User: The site on this NlpC/P60 domain-containing protein from Synergistaceae sets oily side chains beside arginines, asparagines and a histidine. How does an antibody Fv meet such mixed chemistry?

Target: MMNDKINRLIGLPWGFGPGQTDCLRLSIAAQETYGRAIPLVWDYTPENYEARTRDIRRELEKIAHKIEAPEPGAVILFDFSPFYHLGTFINGNHFLHIPRGGTSRLTRWSVPYRKITIGIYKISEVPLW

Starting design: VH: QVQLVQSGAEVKKPGASVKVSCKASGYTFTNSIINWVRQAPGQGLEWMGDINAEDGDTQYDKKFQGRVTMTRDTSISTAYMELSRLRSDDTAVYYCARDDLANEDDTGFDVWGQGTTVTVSS VL: DIQMTQSPSFLSASVGDRVTITCRASQGVFSDLAWYQQKPEKAPKRLIYAASSLDSGVPSRFSGSGSGTEFTLTISSLQPEDFATYYCQQFFDTPYTFGQGTKLEIK

Predicted starting complex, target first:
């Protein structure tokens, strides 16, 4: 059941239109499978994309707290200079994310990603309605 | 050339402990997790646990919790597995194997040690 | 724990045959699956990682497929050096369990 919900979030195209997603919208969808909410929904456009991605760290720190180690549902924040990037751990080793211009995927928390990790965060749990 | 070289064969009595070493060469040791896998005679492969070479963090299969200790010494690029309170059914070949953390798409163990035979007999 | 079940446990085949070995996980492991070849008195050697990616130096007659709970290793035209025991392993969650093995023998 949980893996089926996560599977539906794999293979999604990056973009601004219907049927497309980005690192934030993907993170929101992933958190819903873990019974959590990110209270803001941003509509990315070509005009506002860079500004919105720079806001991600500030908004995340308002609604979450840092934790020391990965756990299912934890949000990981990366330094993709000049922008921030988000992923969602599904276990202790793998996170779901979507690279700009790519397709959503599970990625291993390998050395290159560990080096650019700013932090791992746990968002407050809320009931799904 | 990436290589894991293990210590030599051991013969032990029930109740003793054994400590197997695994020396890495040809790569940056701290960019890996070293896994320990054993194989009893005529049997399949059994994962025992792992150690992150950089920070020393360990994970153990519950079957071995309380009897196994995995450590490493980064100054000599060496991992160790110690199994205590040995029983005759611990007779097996013990392998170390590298989980290479340098590649996000990699799975499993790309480099294996040659194996260390541990025989537990009265 | 995630249990890995291989089928068949033993397989007898001739040089030139196409061989298929399956591996089933007790719960979904996405593509976090590797295949190994082990010859007698030797350490295992990885053939396939990420369910379908061929390791360097592994002949192209080997291929892997599948995701989720069902995976397949195929050898398209069996060679004399391919007679060995084959294992799958899930690498999604600890303990990183192996299948029980498939022994491939000369017919």
């Amino acid at each position: 059941m949980m893996n089926d919900k996560i599977n539906r979030l794999i293979g999604l195209p990056w973009g601004f239109g219907p049927g497309q997603t980005d690192c934030l919208r993907l993170s929101i969808a992933a958190q819903e499978t873990y019974g959590r909410a990110i209270p803001l929904v941003w509509d990315y456009t070509p005009e506002n994309y860079e500004a919105r991605t720079r806001d991600i760290r500030r908004e995340l720190e308002k609604i979450a707290h840092k934790i020391e180690a990965p756990e299912p549902g934890a949000v990981i924040l990366f330094d993709f200079s000049p922008f921030y990037h988000l992923g969602t751990f599904i276990n202790g080793n793998h996170f779901l994310h979507i690279p700009r211009g790519g397709t959503s995927r599970l990625t291993r928390w390998s050395v290159p990603y560990r080096k650019i990790t700013i932090g791992i965060y746990k968002i407050s749990e809320v009931p799904l309605w | 050339q990436v290589q894991l070289v293990q210590s030599g064969a051991e013969v032990k009595k029930p109740g003793a402990s054994v400590k197997v070493s695994c020396k890495a060469s040809g790569y940056t040791f701290t960019n890996s997790i070293i896994n320990w896998v054993r194989q009893a005679p005529g049997q399949g492969l059994e994962w025992m646990g792992d150690i992150n070479a950089e920070d020393g963090d360990t994970q153990y299969d519950k079957k071995f919790q309380g009897r196994v200790t995995m450590t490493r010494d980064t100054s000599i690029s060496t991992a160790y597995m110690e199994l205590s309170r040995l029983r005759s059914d611990d007779t097996a070949v013990y392998y170390c194997a590298r989980d290479d953390l340098a590649n996000e798409d990699d799975t499993g163990f790309d480099v294996w040690g040659q194996g260390t035979t541990v025989t537990v007999s009265s | 724990d995630i249990q890995m079940t291989q089928s068949p446990s033993f397989l007898s085949a001739s040089v030139g045959d196409r061989v298929t070995i399956t591996c089933r996980a007790s719960q979904g492991v996405f593509s976090d699956l590797a295949w190994y070849q082990q010859k007698p008195e030797k350490a295992p050697k990885r053939l396939i990682y990420a369910a379908s990616s061929l390791d360097s130096g592994v002949p192209s007659r080997f291929s892997g497929s599948g995701s989720g709970t069902e995976f397949t290793l195929t050898i398209s035209s069996l060679q004399p050096e391919d007679f060995a025991t084959y294992y799958c392993q899930q690498f999604f969650d600890t303990p990183y369990t192996f299948g029980q093995g498939t022994k491939l023998e000369i017919k």

Expert: At the start, light F30 and F92 cover nonpolar surface, while heavy D99 and D105 pair with target R108 and R105. Residues labelled heavy or light are the antibody's, numbered sequentially along each chain. Every structure and binding verdict here comes from computation, not measurement.

User: Each round is compared with the running best, initially this design. Which direction does affinity move with D to I at heavy position 99?

Expert: Sharply downward, in the prediction. Heavy D99 forms a salt bridge with target R108, and the mutant has no reliable bound pose. Isoleucine is uncharged, which suggests that the starting design leans on that pairing.

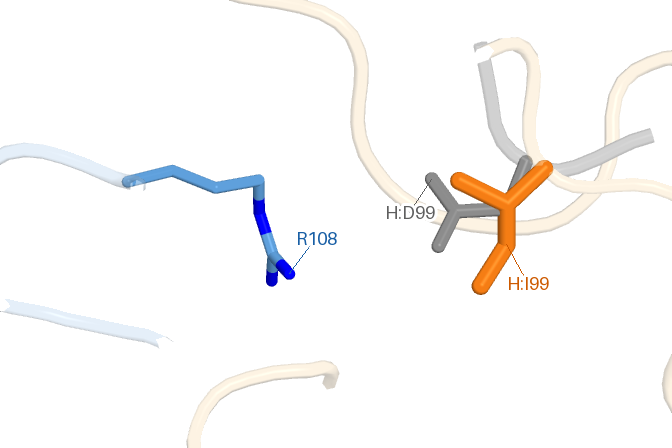
D to I at heavy position 99 beside target R108, with the old side chain gray, the new one orange and target residues blue. The close-ups each come from a single predicted structure, whose polar contacts are dashed; some don't hold up in repeat predictions, and the text doesn't count them.

User: Does F to Y at light position 92 make the binder stick better?

Expert: No, predicted binding is far worse. Light F92 rests against target I90 and N91, with a backbone hydrogen bond to N91. The tyrosine version cannot be placed with confidence. Its added hydroxyl may lack room or a partner.

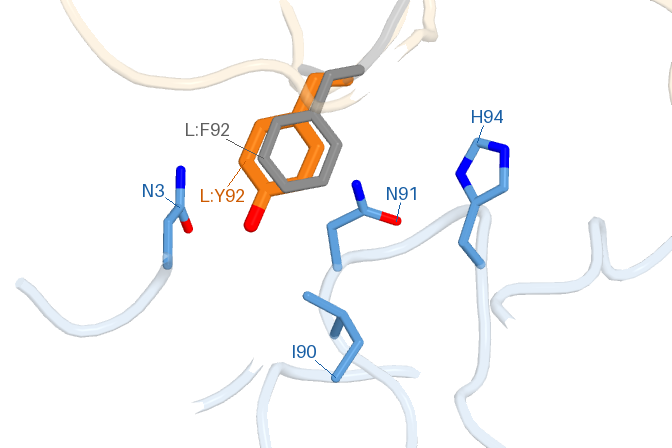
F to Y at light position 92, with target N3, I90, N91 and H94.

User: Do D to R at heavy position 100 and D to N at light position 32 together weaken the interaction?

Expert: No, the modelled interaction is essentially unaffected, and neither mutation is kept. Heavy position 100 goes from grazing target R108 to grazing V111. Light N32 keeps the hydrogen bond to target H94 but loses the packing. Elsewhere, new backbone hydrogen bonds to target R108 and H94 may offset losses that include heavy D105's salt bridge.

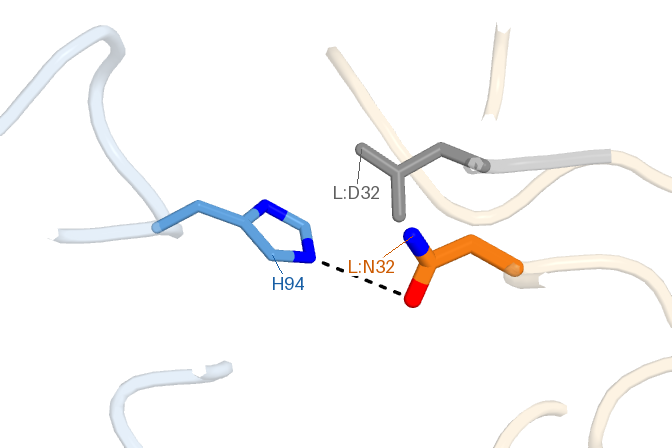
D to N at light position 32, with target H94.

User: Comment on whether N to G at heavy position 31, with F to Y at light position 92, favours binding.

Expert: The pair strongly disfavours predicted binding. Heavy N31 lies against target V111, and light F92 against target I90 and N91, but the mutant's contacts are uncertain. The tyrosine is already damaging alone, so the glycine's effect is unknown.

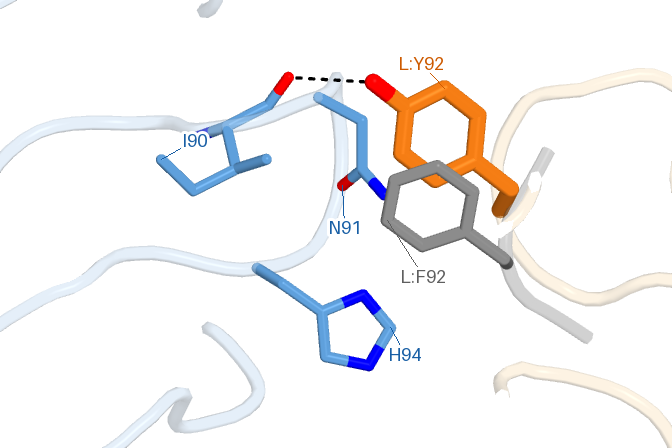
F to Y at light position 92, with target I90, N91 and H94.

User: Which way does affinity go with F to L at light position 30?

Expert: Predicted affinity falls steeply. Light F30 spreads across target N3, I6, N7, I10, I90 and L106, and no dependable pose emerges with leucine. Since leucine is also oily, this patch probably needs the ring's breadth and flatness.

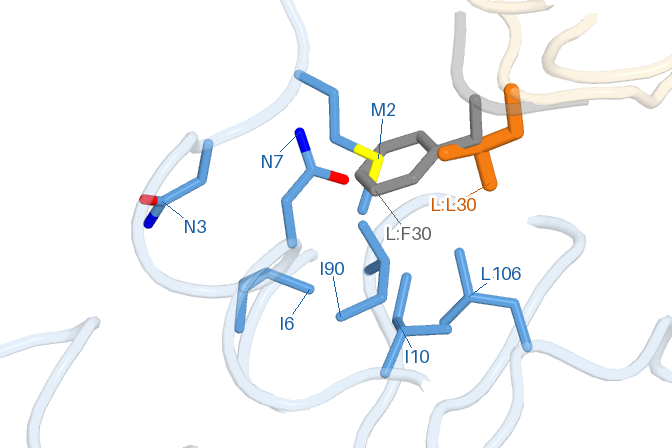
F to L at light position 30, with target N3, I6, N7, I10, I90 and L106.

User: Does D to Q at heavy position 99 improve binding?

Expert: No, computed binding is much worse, and the pose is unresolved. Glutamine can hydrogen bond but cannot reproduce the salt bridge to target R108, so polarity alone seems insufficient in this design.

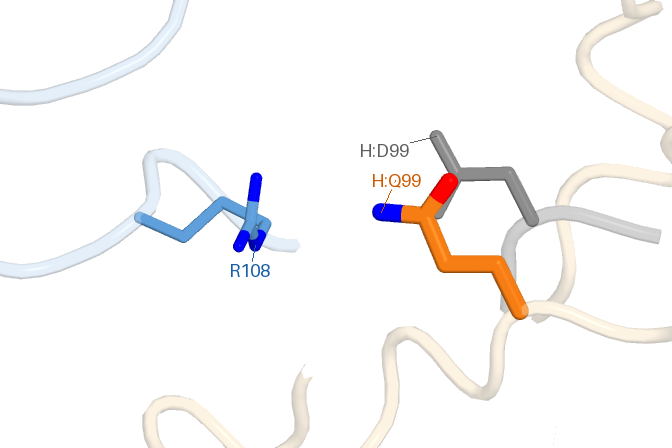
D to Q at heavy position 99, with target R108.

User: Does D to Y at heavy position 99 weaken the interaction?

Expert: Yes, it greatly weakens the predicted interaction. A bulky neutral ring replaces the acid facing target R108, leaving no trustworthy pose. Three dissimilar replacements share the loss of charge, which again appears costly in these surroundings.

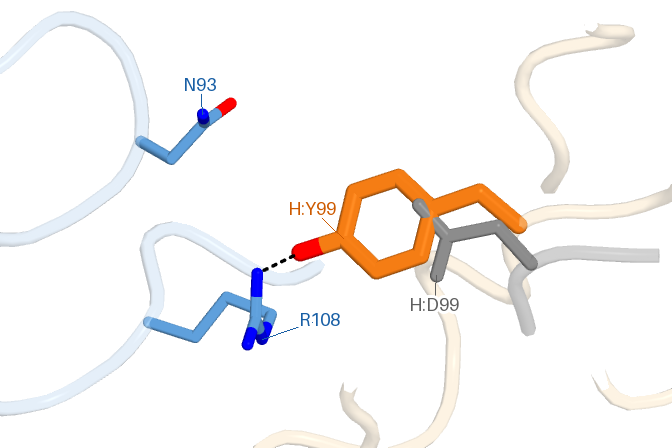
D to Y at heavy position 99, with target N93 and R108.

User: Do E to I at heavy position 104 and F to Y at light position 30 favour or disfavour binding?

Expert: They are predicted to disfavour it heavily. Heavy E104 sits against target T107 and Y113, and light F30 covers the oily patch, but their replacements cannot be reliably located. Burying a hydroxyl could be costly, though this round cannot apportion blame.

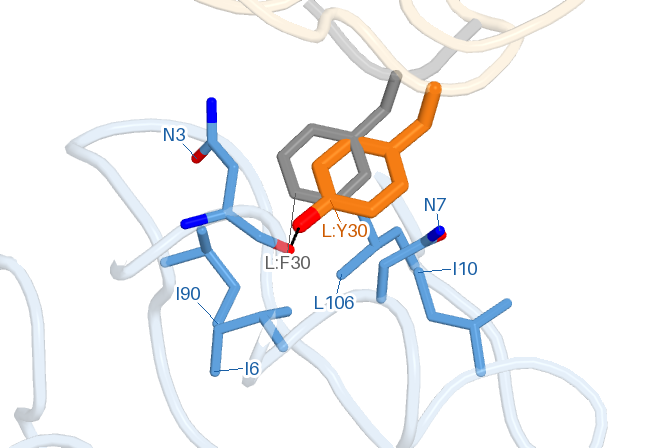
F to Y at light position 30, with target N3, I6, N7, I10, I90 and L106.

User: Where does affinity move with E to T at heavy position 104 and Y to F at light position 96?

Expert: Predicted affinity stays about level, so the start remains the running best. Heavy T104 keeps contact with target Y113 but leaves T107. Without its hydroxyl, light position 96 loses a hydrogen bond to target N93 and merely brushes it. Heavy D105's salt bridge also goes, while heavy L101 gains contact with target S110. Neither polar link looks indispensable here.

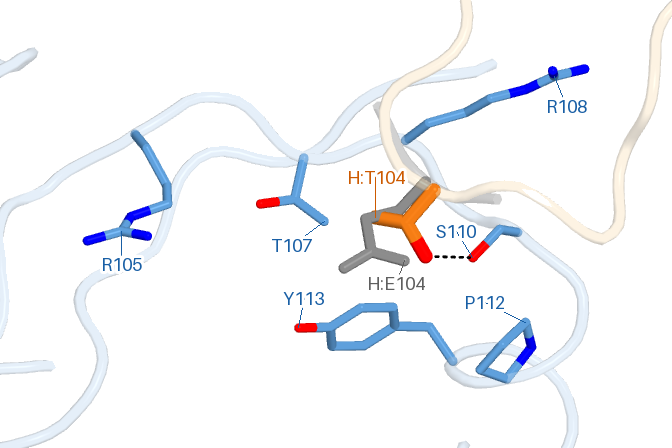
E to T at heavy position 104, with target residues including T107 and Y113.

User: Does E to I at heavy position 104, on its own, make the binder stick better?

Expert: No, modelled binding is far worse. The glutamate's contacts with target T107 and Y113 give way to an uncertain pose. As threonine is tolerated in its pair, the trouble may be lost polarity or shape more than lost charge. This mutation could also account for the earlier loss alongside light Y30.

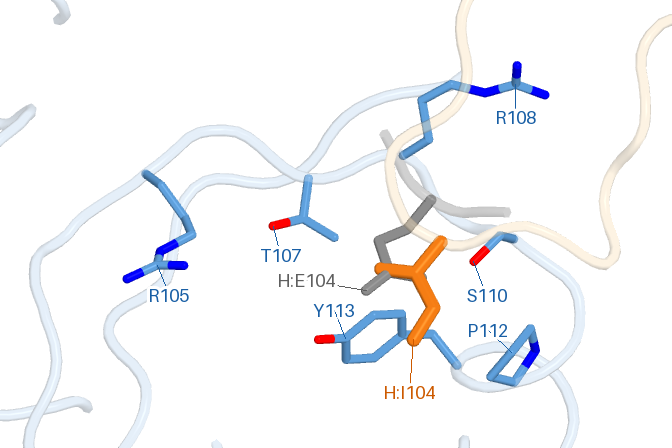
E to I at heavy position 104, with target residues including T107 and Y113.

User: Does D to Y at light position 32 weaken the interaction?

Expert: No, the predicted interaction tightens, and this becomes the running best. Light D32 touches and hydrogen bonds to target H94. Tyrosine gives up that bond but lies against both H94 and L106, so covering nonpolar surface seems worth more. Heavy L101 also gains contact with target S110 and R114, while heavy E104 leaves target Y113.

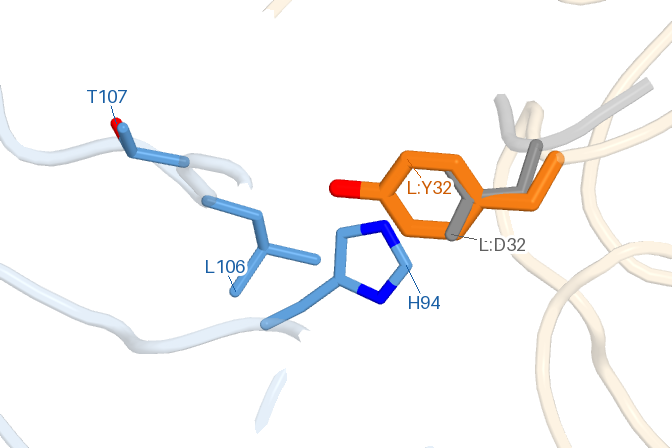
D to Y at light position 32, with target H94, L106 and T107.

User: Comment on whether A to Y at heavy position 102, with D to Q at heavy position 105, favours or disfavours binding.

Expert: It does neither in the prediction, and the pair is set aside. Heavy Y102 presses on target V111 and P112, which alanine only skims. Heavy D105 hardly reaches target R105 in this running best, and glutamine holds no stable contact. The effects may be small or may cancel.

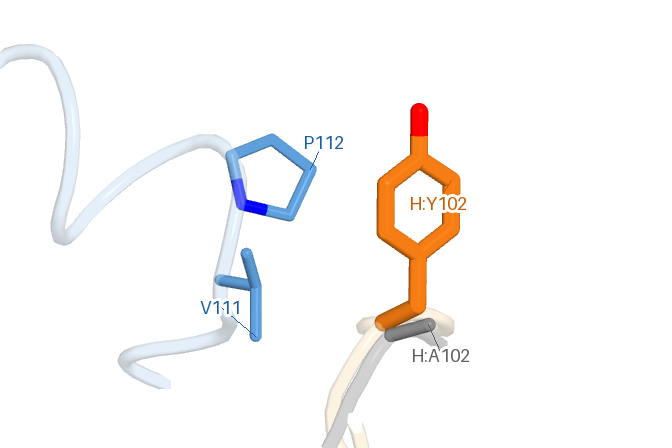
A to Y at heavy position 102, with target V111 and P112.

User: Which direction does affinity take with V to E at light position 29?

Expert: Far downward, as computed. Neither residue makes lasting contact with the target, so the contacts do not explain it. A charge here might distort the loop carrying light F30.

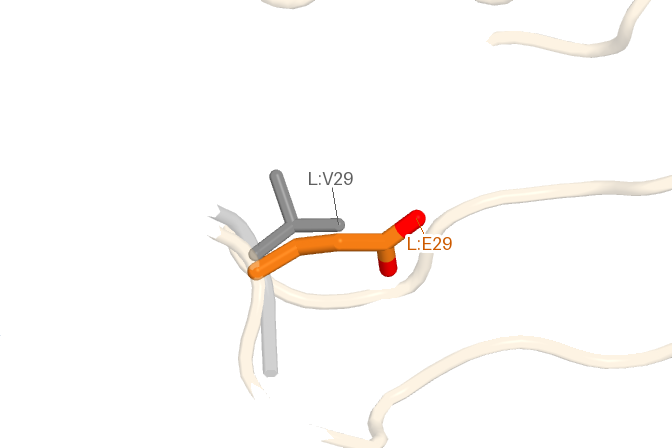
V to E at light position 29, with no target residue near enough to draw.

User: Do D to I at heavy position 99 and Y to F at light position 32 make the binder stick better?

Expert: Yes, predicted binding improves, and both enter the running best. Light F32 keeps the ring contacts with target H94 and L106. Heavy I99 trades the salt bridge for packing against target R108, while heavy D106 gains contact with that arginine and a hydrogen bond to target H94. Heavy E104 regains target Y113, though heavy L101 loses packing on target S110, V111 and R114.

The same isoleucine is very damaging in the starting design. Perhaps a ring at light position 32 helps heavy D106 take over as the arginine's partner, but neither mutation can be credited alone.

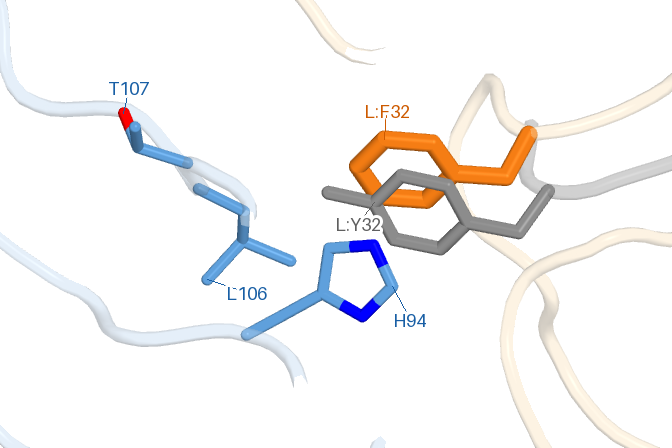
Y to F at light position 32, with target H94, L106 and T107.

User: Does D to S at heavy position 105 weaken the interaction?

Expert: Yes, the modelled interaction is much weaker. In this running best, heavy D105 forms a salt bridge with target R105, whereas serine finds no steady partner. Earlier variants manage without the bridge, so its importance apparently depends on the rest of the interface.

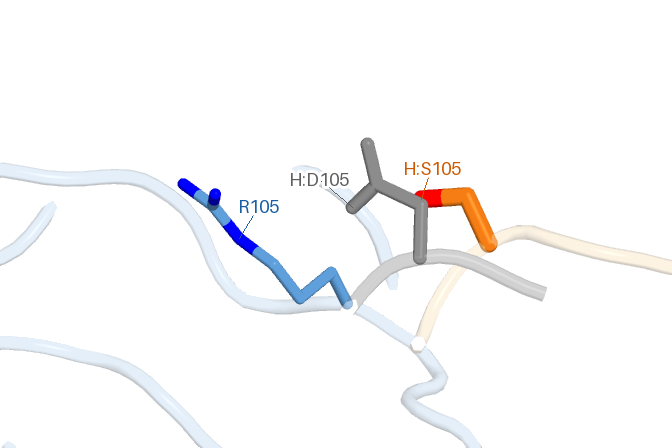
D to S at heavy position 105, with target R105.

User: Does E to H at heavy position 104 favour or disfavour binding?

Expert: It strongly disfavours predicted binding. Heavy E104 rests on target Y113, and the histidine variant has no convincing pose. Histidine is polar too, so shape probably matters here as well.

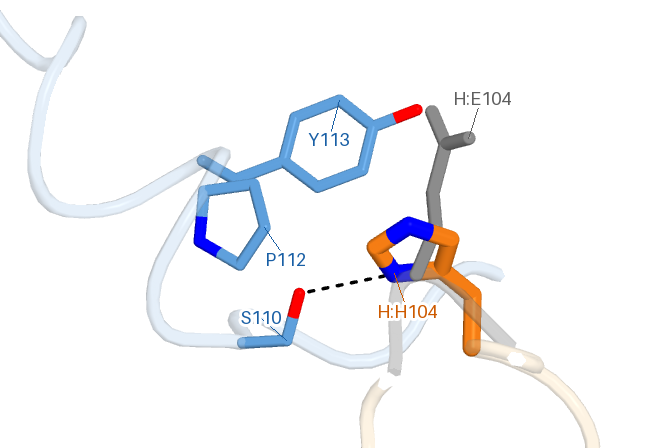
E to H at heavy position 104, with target S110, P112 and Y113.

User: Which design ranks highest overall?

Expert: The one that differs from the start by D to I at heavy position 99 and D to F at light position 32. Its predicted binding is far better than the start's, with moderate confidence in the interface.

Final design: VH: QVQLVQSGAEVKKPGASVKVSCKASGYTFTNSIINWVRQAPGQGLEWMGDINAEDGDTQYDKKFQGRVTMTRDTSISTAYMELSRLRSDDTAVYYCARIDLANEDDTGFDVWGQGTTVTVSS VL: DIQMTQSPSFLSASVGDRVTITCRASQGVFSFLAWYQQKPEKAPKRLIYAASSLDSGVPSRFSGSGSGTEFTLTISSLQPEDFATYYCQQFFDTPYTFGQGTKLEIK

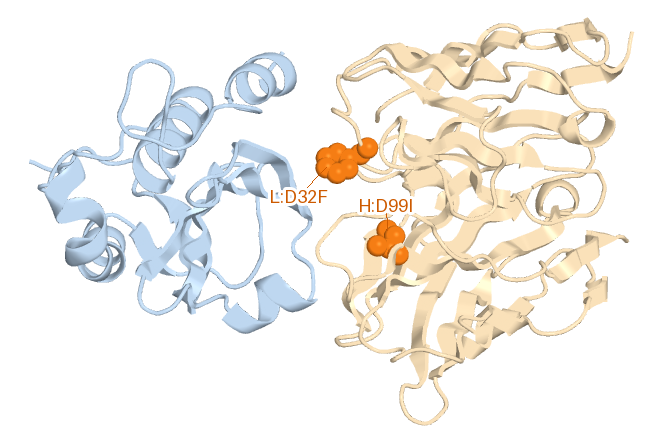
The whole final complex, with the target pale blue, the binder pale orange and side chains that differ from the start as orange spheres.

User: What does this target want from a binder?

Expert: On the light chain, the predictions favour aromatic rings: F30 on the patch around target I6, I10, I90 and L106, F or Y at light position 32 against target H94 and L106, and light F92 against target I90, N91 and H94.

On the heavy chain, they favour acids facing the arginines, with D105 at target R105 and heavy D99 or D106 at target R108. Heavy I99 fares well only alongside light F32, in the design where heavy D106 supplies that salt bridge. Heavy L101 adds a backbone hydrogen bond to target V111, and heavy position 104 suits glutamate, or possibly threonine, against target Y113.

They argue against leucine at light position 30, tyrosine at light 92, glutamate at light 29, isoleucine or histidine at heavy 104, serine at heavy 105, and leaving target R108 without an acidic partner.